# Single changes in an antibody Fv against Tha p 1

The target is allergen Tha p 1 from Thaumetopoea pityocampa: GETYSDKYDTIDVNEVLQSERLLKGYVECLLDKGRCTPDGKELKDTLPDALEHECSKCTEKQKSGADTVIRHLVNKRPELWKELAVKYDPENIYQERYKDRLESVKEH

The starting Fv, with heavy and light chains each numbered sequentially: VH: QVQLVQSGAEVKKPGSSVKVSCKASGYTFTFYYLHWVRQAPGQGLEWMGEIKLGSGSTDYNQRFKGRVTITADESTSTAYMELSSLRSEDTAVYYCARDDADDILVIAIWGQGTLVTVSS VL: DIVMTQTPLSLSVTPGQPASISCRSSQSLQLFRGQIFLHWYLQKPGQSPQLLIYEGSNRFSGVPDRFSGSGSGTDFTLKISRVEAEDVGVYYCMQSFDIPLTFGQGTKLEIK

This is the structural model for those sequences.
Amino acid sequence: GETYSDKYDTIDVNEVLQSERLLKGYVECLLDKGRCTPDGKELKDTLPDALEHECSKCTEKQKSGADTVIRHLVNKRPELWKELAVKYDPENIYQERYKDRLESVKEH
Amino acid sequence: QVQLVQSGAEVKKPGSSVKVSCKASGYTFTFYYLHWVRQAPGQGLEWMGEIKLGSGSTDYNQRFKGRVTITADESTSTAYMELSSLRSEDTAVYYCARDDADDILVIAIWGQGTLVTVSS
Amino acid sequence: DIVMTQTPLSLSVTPGQPASISCRSSQSLQLFRGQIFLHWYLQKPGQSPQLLIYEGSNRFSGVPDRFSGSGSGTDFTLKISRVEAEDVGVYYCMQSFDIPLTFGQGTKLEIK
């Protein structure tokens, strides 16, 4: 099928991750605890579908970006990861489904 | 019209604390970032920290190392900045400021400033 | 901390003539082909700072079109096409990319 819009695929997620302020802003947008930039709104709108379908509609840049962000959250910002999991995976379905992947990105 | 109105000038002794208030009017209080910025006499602007109104999440300039505490009271639409262990170099005008309605990362609306003088 | 360097620090201009102020950051303030986190403020004598230009080039509400901003990456410029007496004050650039938010040293604009 079709892929999600690639309008924001030029954004380098490593640059966002270099700023705790930008990262917190995107996380607060996703948690409905803050206002969303246009790209943050797009991310929020597509995230549930991507989780349900293993990012099957993601572009390659979106898959790579998601991996980079998940690795960062799990290892460096586990408190933010937990908050996102409560909202988007309250029954632990996706964390169990993707368990081996998540273990592979953990440090220690 | 959006306005930020700050408490009046204060004279403090070294070692004491000061708490400056910033009352907002003309907009919904939540989801904005509120900042505190100071300006020593004849000097430039120095960012002290921010609070996300609603959630209460804060970030501070580490130069102040726990001497600054920023809080907010949604019921009164008022934010506060408390600076402890005052030194003479803390003499400055302290501004509260709010981000823009359309962009959460740009400071747009400024209070009138509060002069805090620290002298022995 | 992201260091913001303004030049010149002082500028004396004949009314009606153009002025230009430069701001350089110690790291990029722009996401690749994306948002710019560089803003310009004017502090008129005895007043609080006022936002002039946000995100590199956008004029804030009520700002005259003789003010313009340009630049990308680490290098940004504020231009005033024809300086007027009301433009006197100190101009600051500021980055909102990361904590702590930082300002340039300021550029004092005076009328000759």

All structures and binding outcomes here are computed predictions, not measurements.

## Trial 1: light S96->E

Does light S96->E make the antibody bind better? No, predicted binding stays about the same, so the starting design remains the reference, the best design so far.

In CDR-L3, serine hydrogen-bonds to target R21 through its backbone. Glutamate keeps that bond and adds packing and a salt bridge with R21, while heavy-chain packing shifts around target G34 and R35. The cost of stripping water from the new charge may cancel the gain.

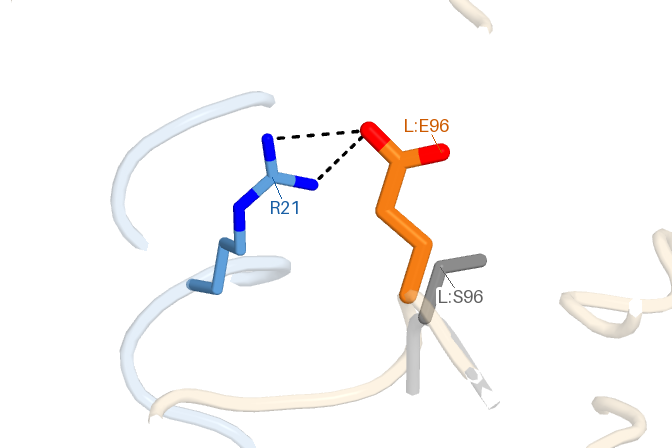
Light S96->E beside target R21, with the old side chain gray, the new one orange and target residues blue. These views use one predicted model apiece and draw its polar contacts as dashes; some don't hold up in repeat predictions, and the text doesn't count them.

## Trial 2: light D98->H

What happens to affinity when light D98->H is introduced? Predicted affinity falls, and the reference keeps aspartate.

This CDR-L3 aspartate rests against target S19 and hydrogen-bonds to both S19 and the backbone of E20. Its carboxylate probably suits the start of the target helix, where backbone amides are typically exposed. The histidine variant cannot be placed reliably on the target, so its contacts are unknown.

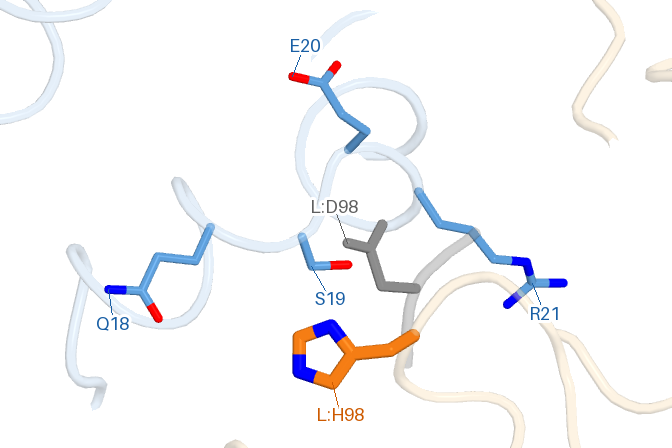
Light D98->H with target Q18, S19, E20 and R21.

## Trial 3: heavy D59->R

Is the antibody improved by heavy D59->R? It appears not: modelled binding is far worse, and the change is dropped.

Heavy D59, in CDR-H2, forms a salt bridge with target K24. Arginine removes the negative partner and puts a positive charge in its place. Repulsion is a likely cause, though the variant yields no dependable structure in which to check.

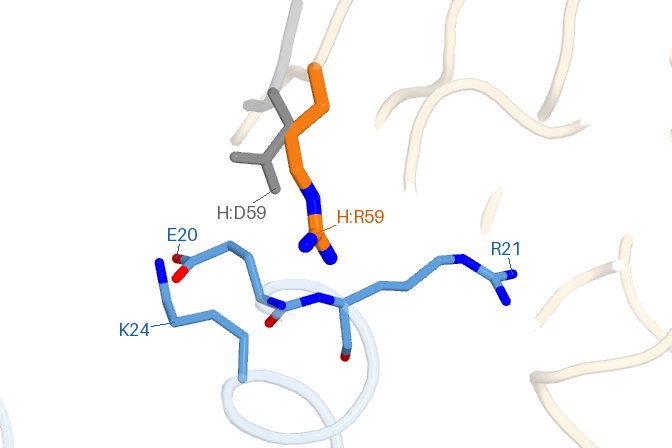
Heavy D59->R with target E20, R21 and K24.

## Trial 4: light Q35->Y

What consequence does light Q35->Y have for binding? Binding is predicted to weaken, so glutamine stays.

This CDR-L1 glutamine only grazes target T37, and with tyrosine the arrangement of the complex becomes uncertain. A rigid ring may be hard to accommodate here, but the contacts do not explain the loss.

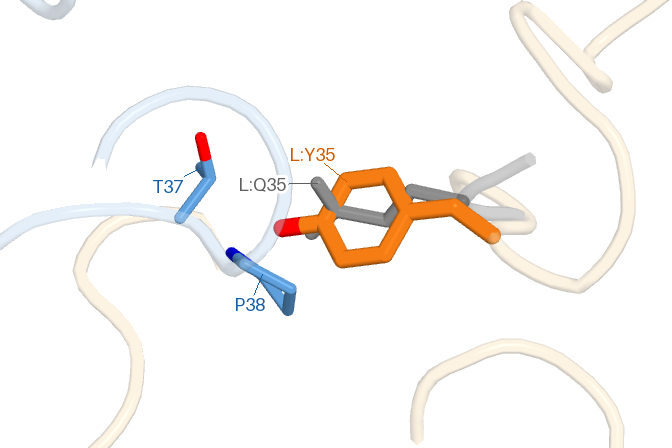
Light Q35->Y near target T37 and P38, with the old antibody laid onto the new pose.

## Trial 5: heavy L105->Y

How does binding shift, if at all, with heavy L105->Y? It shifts upward in the prediction, and this variant becomes the reference.

From CDR-H3, leucine scarcely reaches target R21 and L22, whereas tyrosine packs against both. The larger side chain plausibly fills space beside the target helix, outweighing the loss of contact between light F32 and target T10.

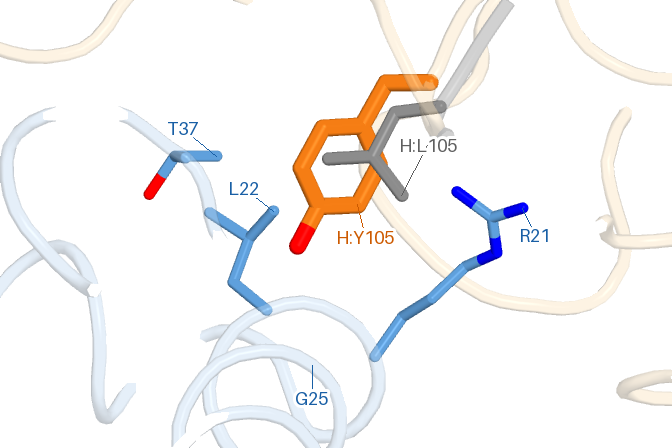
Heavy L105->Y with target R21, L22, G25 and T37.

## Trial 6: heavy F31->G

Is heavy F31->G beneficial, detrimental or neutral? It is predicted to be neutral, and the reference stands.

In CDR-H1, phenylalanine lies against target K33 and G34, and its backbone hydrogen-bonds to R35. Glycine keeps only the backbone bond, suggesting that the ring contributes little. Heavy K52 also trades its salt bridge with target E28 for packing, one of several CDR-H2 shifts with no evident net cost.

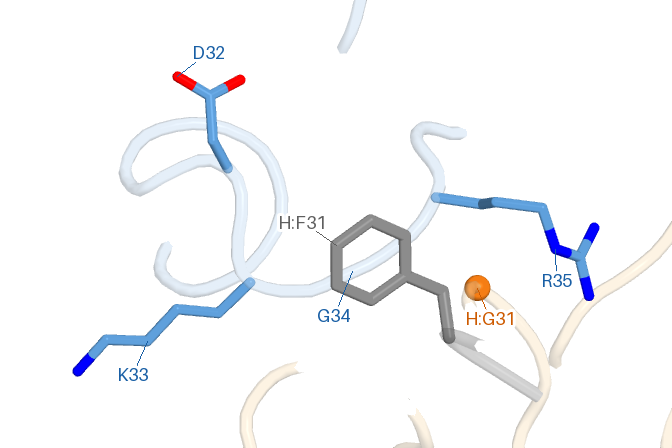
Heavy F31->G beside target D32, K33, G34 and R35.

## Trial 7: heavy F31->Y

Does heavy F31->Y make the antibody bind better? No, computed binding is about the same, so phenylalanine remains.

Tyrosine preserves the backbone bond to target R35 and packs against that arginine instead of K33 and G34. Neighbouring heavy Y32 loses its own contact with R35, so the change seems to redistribute packing along the target loop without improving it.

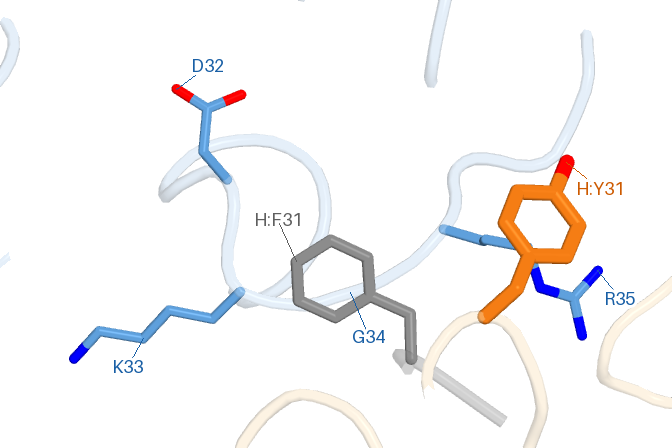
Heavy F31->Y beside the target loop from D32 to R35.

## Trial 8: light I99->Y

What happens to affinity with light I99->Y? Predicted affinity rises greatly, and the change joins heavy Y105 in a new reference.

Isoleucine at this CDR-L3 position contacts only target R21. Tyrosine spans both E20 and R21, and heavy Y105 gains contact with target T37. Glutamate and arginine have hydrocarbon stretches below their charged tips, and a broad ring probably covers these better than a compact, branched side chain does.

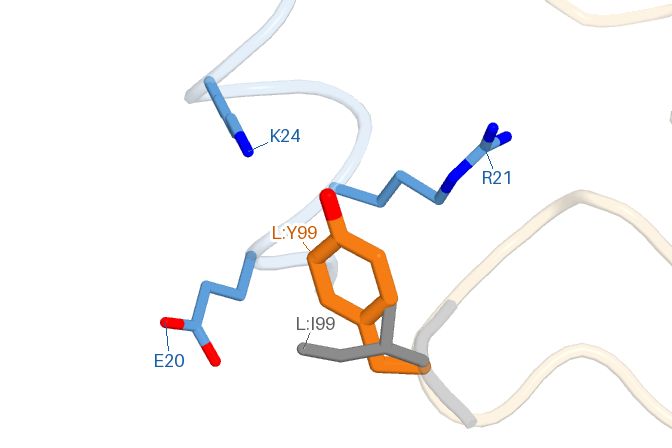
Light I99->Y with target E20, R21 and K24.

## Trial 9: heavy Y105->M

Is the antibody improved by heavy Y105->M? It appears not: predicted binding worsens, and tyrosine is retained.

Tyrosine touches target L22 and T37 in the reference, while methionine keeps only L22. Contacts around target E28 also rearrange, including loss of the hydrogen bond from heavy Y33. With both leucine and methionine ranking below tyrosine, this position seems to need the ring's reach and breadth more than hydrophobicity alone.

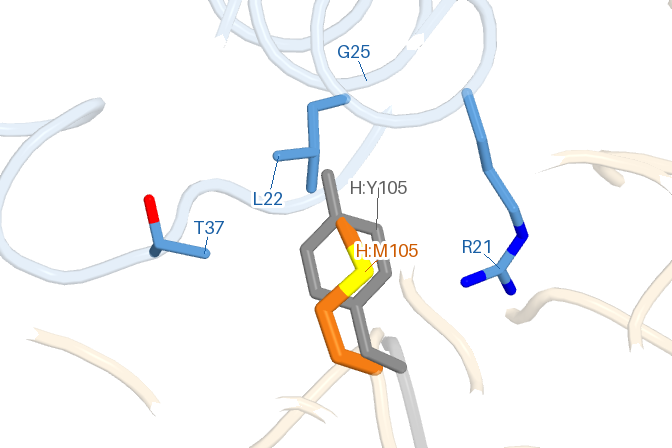
Heavy Y105->M with target R21, L22, G25 and T37.

## Trial 10: light S96->D

What does light S96->D do to binding? Modelled binding becomes weaker, so serine stays.

Aspartate keeps the backbone bond to target R21 but lacks the salt bridge that the longer glutamate makes. It may therefore pay for a sheltered charge without compensation. Farther away, heavy F31, D100 and A101 lose their backbone bonds to target R35, which a new salt bridge from heavy D100 to R35 apparently does not offset.

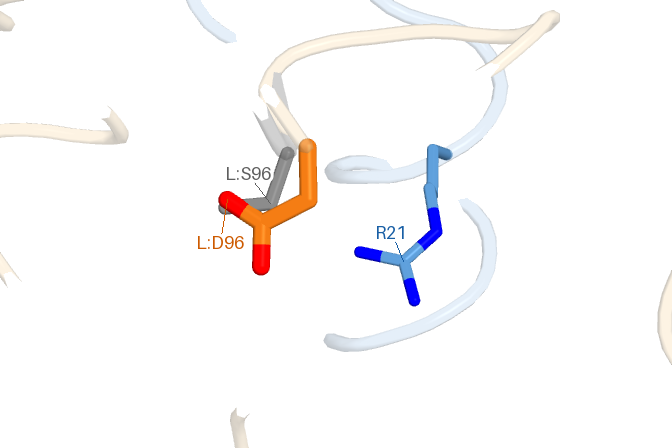
Light S96->D beside target R21.

## Trial 11: light Y99->Q

How does binding shift, if at all, with light Y99->Q? It shifts sharply downward in the prediction, and the reference keeps tyrosine.

Glutamine merely brushes target E20 and R21, where the ring packs against both. Heavy F31 also loses its backbone bond to target R35, and heavy Y105 its contact with target T37. A flexible polar side chain seems a poor substitute for a flat aromatic surface here.

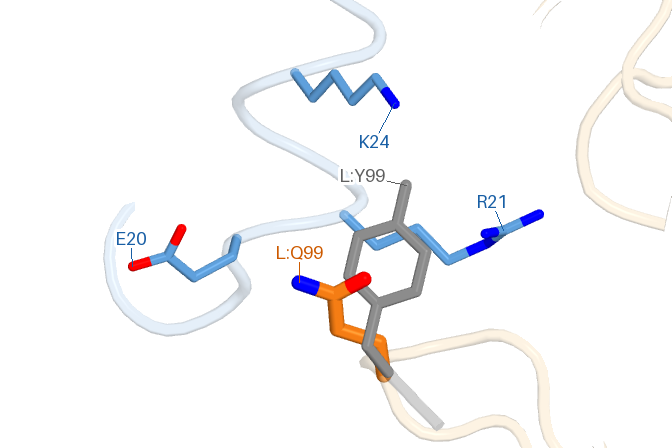
Light Y99->Q with target E20, R21 and K24.

## Trial 12: heavy F31->T

Is heavy F31->T beneficial, detrimental or neutral? Its computed effect is neutral, and it is not carried forward.

Threonine gives up the ring's contacts with target D32, K33 and G34 but holds the backbone bond to R35, as glycine does. Heavy K52 again exchanges its salt bridge with target E28 for packing, hinting that this charge pair is dispensable.

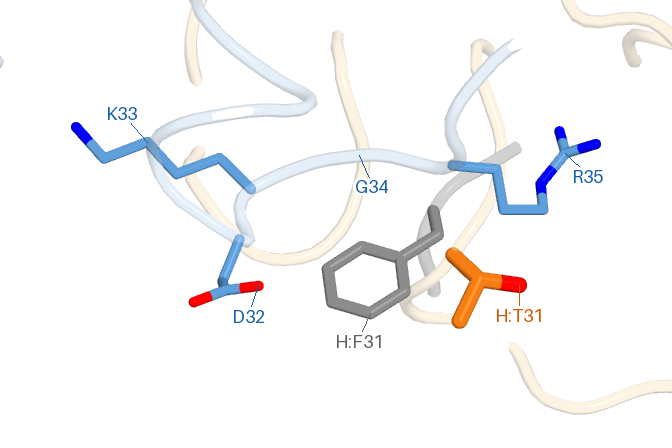
Heavy F31->T with target D32, K33, G34 and R35.

## Trial 13: light L31->Y

Does light L31->Y make the antibody bind better? No, it is predicted to bind worse, and leucine stays.

In CDR-L1, leucine sits against target E15 and V16. Tyrosine keeps both, reaches target L22 and hydrogen-bonds to target Y26. Across the interface, however, heavy Y33 and K52 lose their polar links to target E28, and heavy S57 loses its bond to target K24. The added bulk may nudge the whole Fv into a poorer fit despite the richer local contacts.

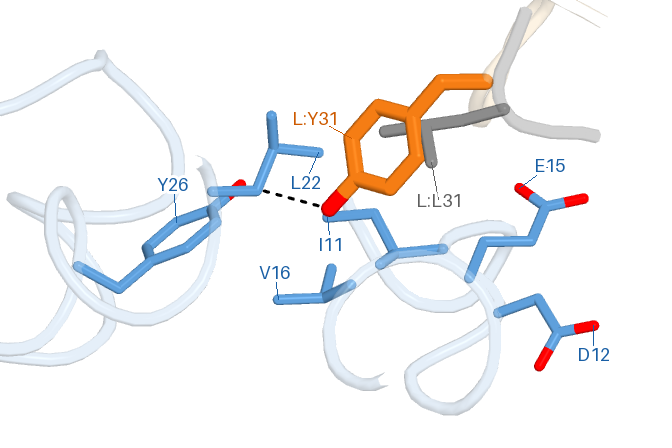
Light L31->Y among target I11, D12, E15, V16, L22 and Y26.

## Trial 14: light Y99->E

What happens to affinity when light Y99->E is introduced? Predicted affinity falls steeply, leaving the reference as it is.

Glutamate forms salt bridges with target R21 and K24 and still lies against R21, but loses tyrosine's packing against E20. Isoleucine and glutamine also lack that packing, so covering E20 and R21 together appears to matter more than pairing charges. Proximity to negative E20 may further penalize glutamate.

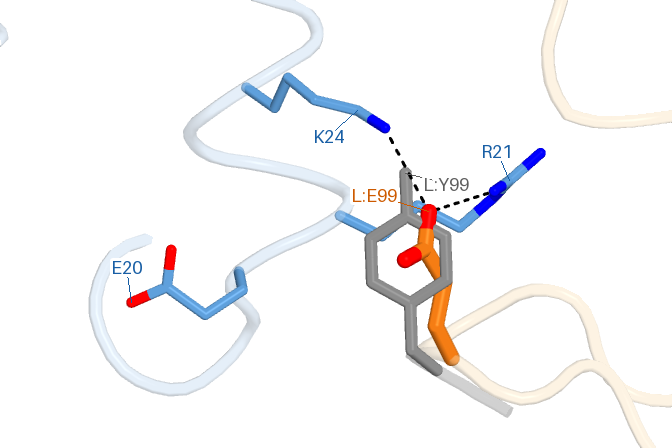
Light Y99->E with target E20, R21 and K24.

## Trial 15: heavy F31->D

Is the antibody improved by heavy F31->D? It appears not: modelled binding hardly changes, and phenylalanine is kept.

Aspartate loses the packing against target D32, K33 and G34 while preserving the backbone bond to R35. Glycine, tyrosine, threonine and aspartate all keep this bond and all perform like phenylalanine, which suggests that the position works mainly through its backbone.

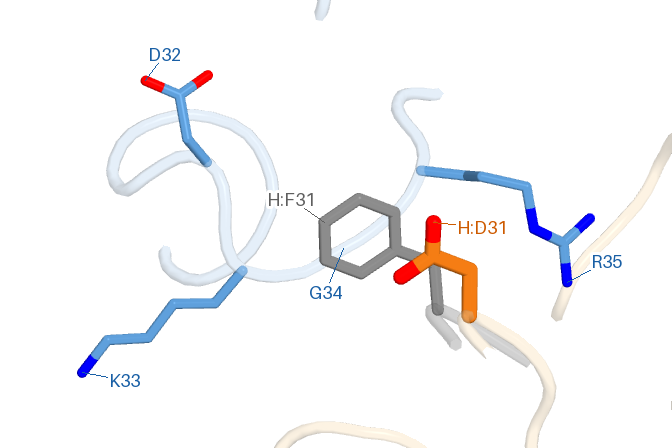
Heavy F31->D beside target D32 through R35.

## Trial 16: light L101->E

What consequence does light L101->E have for binding? Computed binding becomes weaker, and the change is set aside.

This CDR-L3 leucine packs against target R21. Glutamate keeps the contact and adds a salt bridge, but light D98 loses its hydrogen bond to target S19. Since heavy E50 already pairs with target R21, another carboxylate may gain too little to repay its removal from water.

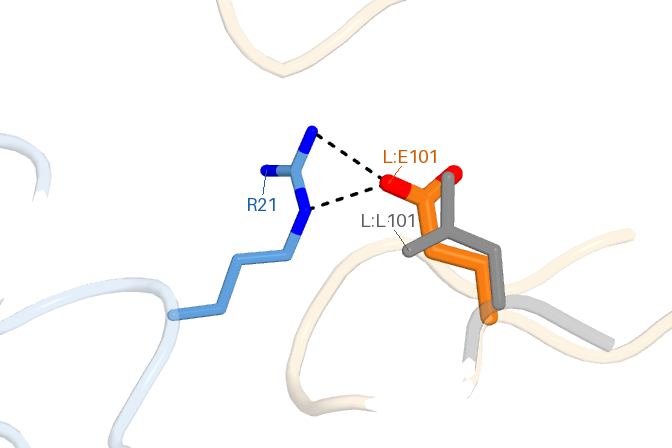
Light L101->E beside target R21.

## Trial 17: heavy K52->L

How does binding shift, if at all, with heavy K52->L? It is predicted to shift upward, and this variant becomes the reference.

The CDR-H2 lysine forms a salt bridge with target E28. Leucine instead nestles against target E28, K33 and G34, and heavy S55 gains contact with K33. Heavy Y105 lets go of target T37, and light L31 of target V16. The bridge vanishes in several earlier variants, so it may be worth less than snug packing. Removing a positive charge near target K24 and K33 could also help.

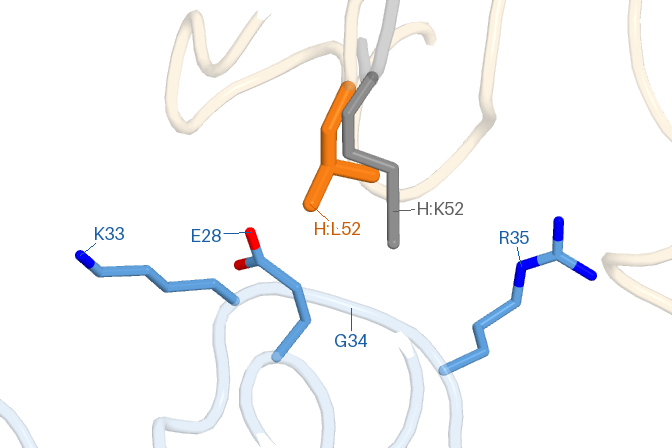
Heavy K52->L with target E28, K33, G34 and R35.

## Trial 18: light F32->N

Is light F32->N beneficial, detrimental or neutral? It is neutral in the prediction, so the reference is unchanged.

This CDR-L1 residue hydrogen-bonds to target E15 through its backbone, which asparagine does too. The ring's original contact with target T10 is already absent in the reference, so there is probably little to lose.

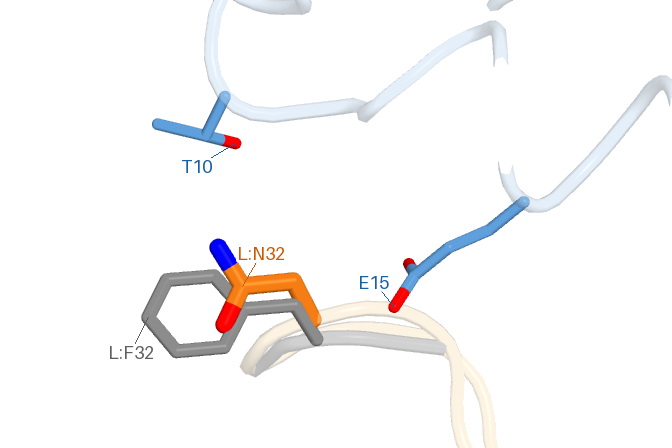
Light F32->N with target T10 and E15.

## What Tha p 1 wants from a binder

The best design combines heavy L105->Y, light I99->Y and heavy K52->L. Its interface is modelled with confidence, and it is predicted to bind far better than the start.

Its sequence is: VH: QVQLVQSGAEVKKPGSSVKVSCKASGYTFTFYYLHWVRQAPGQGLEWMGEILLGSGSTDYNQRFKGRVTITADESTSTAYMELSSLRSEDTAVYYCARDDADDIYVIAIWGQGTLVTVSS VL: DIVMTQTPLSLSVTPGQPASISCRSSQSLQLFRGQIFLHWYLQKPGQSPQLLIYEGSNRFSGVPDRFSGSGSGTDFTLKISRVEAEDVGVYYCMQSFDYPLTFGQGTKLEIK

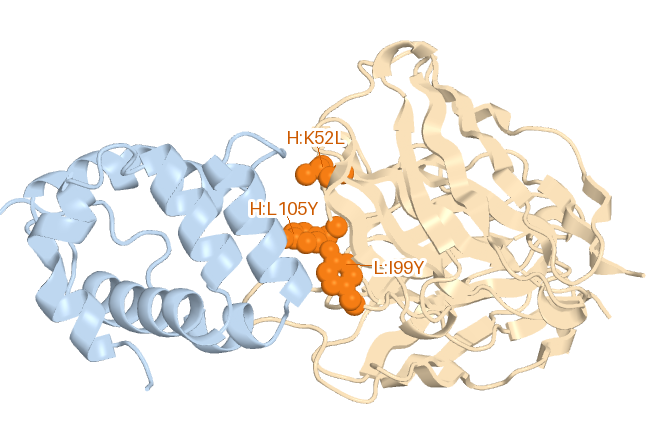
The whole final complex, with the target pale blue, the antibody pale orange and side chains that differ from the start as orange spheres.

The predictions favor broad packing across this highly charged surface. Tyrosine at light 99, covering target E20 and R21, brings the largest gain. Tyrosine is also preferred at heavy 105, against target L22, and leucine at heavy 52, where target E28 meets the loop at K33 and G34.

They also favor keeping the acidic side chains of heavy D59, opposite target K24, and light D98, at target S19 and E20, though each is compared with only one substitute. The salt bridges from heavy E50 to target R21 and from heavy D99 to target R35 persist but are untested. Heavy 31 and light 32 bond through their backbones and tolerate the substitutions tried.

The predictions disfavor reversing the charge at heavy 59, putting glutamine or glutamate at light 99, and putting tyrosine at light 31 or 35. Extra acids around target R21, at light 96, 99 or 101, are neutral at best, even when they form a salt bridge.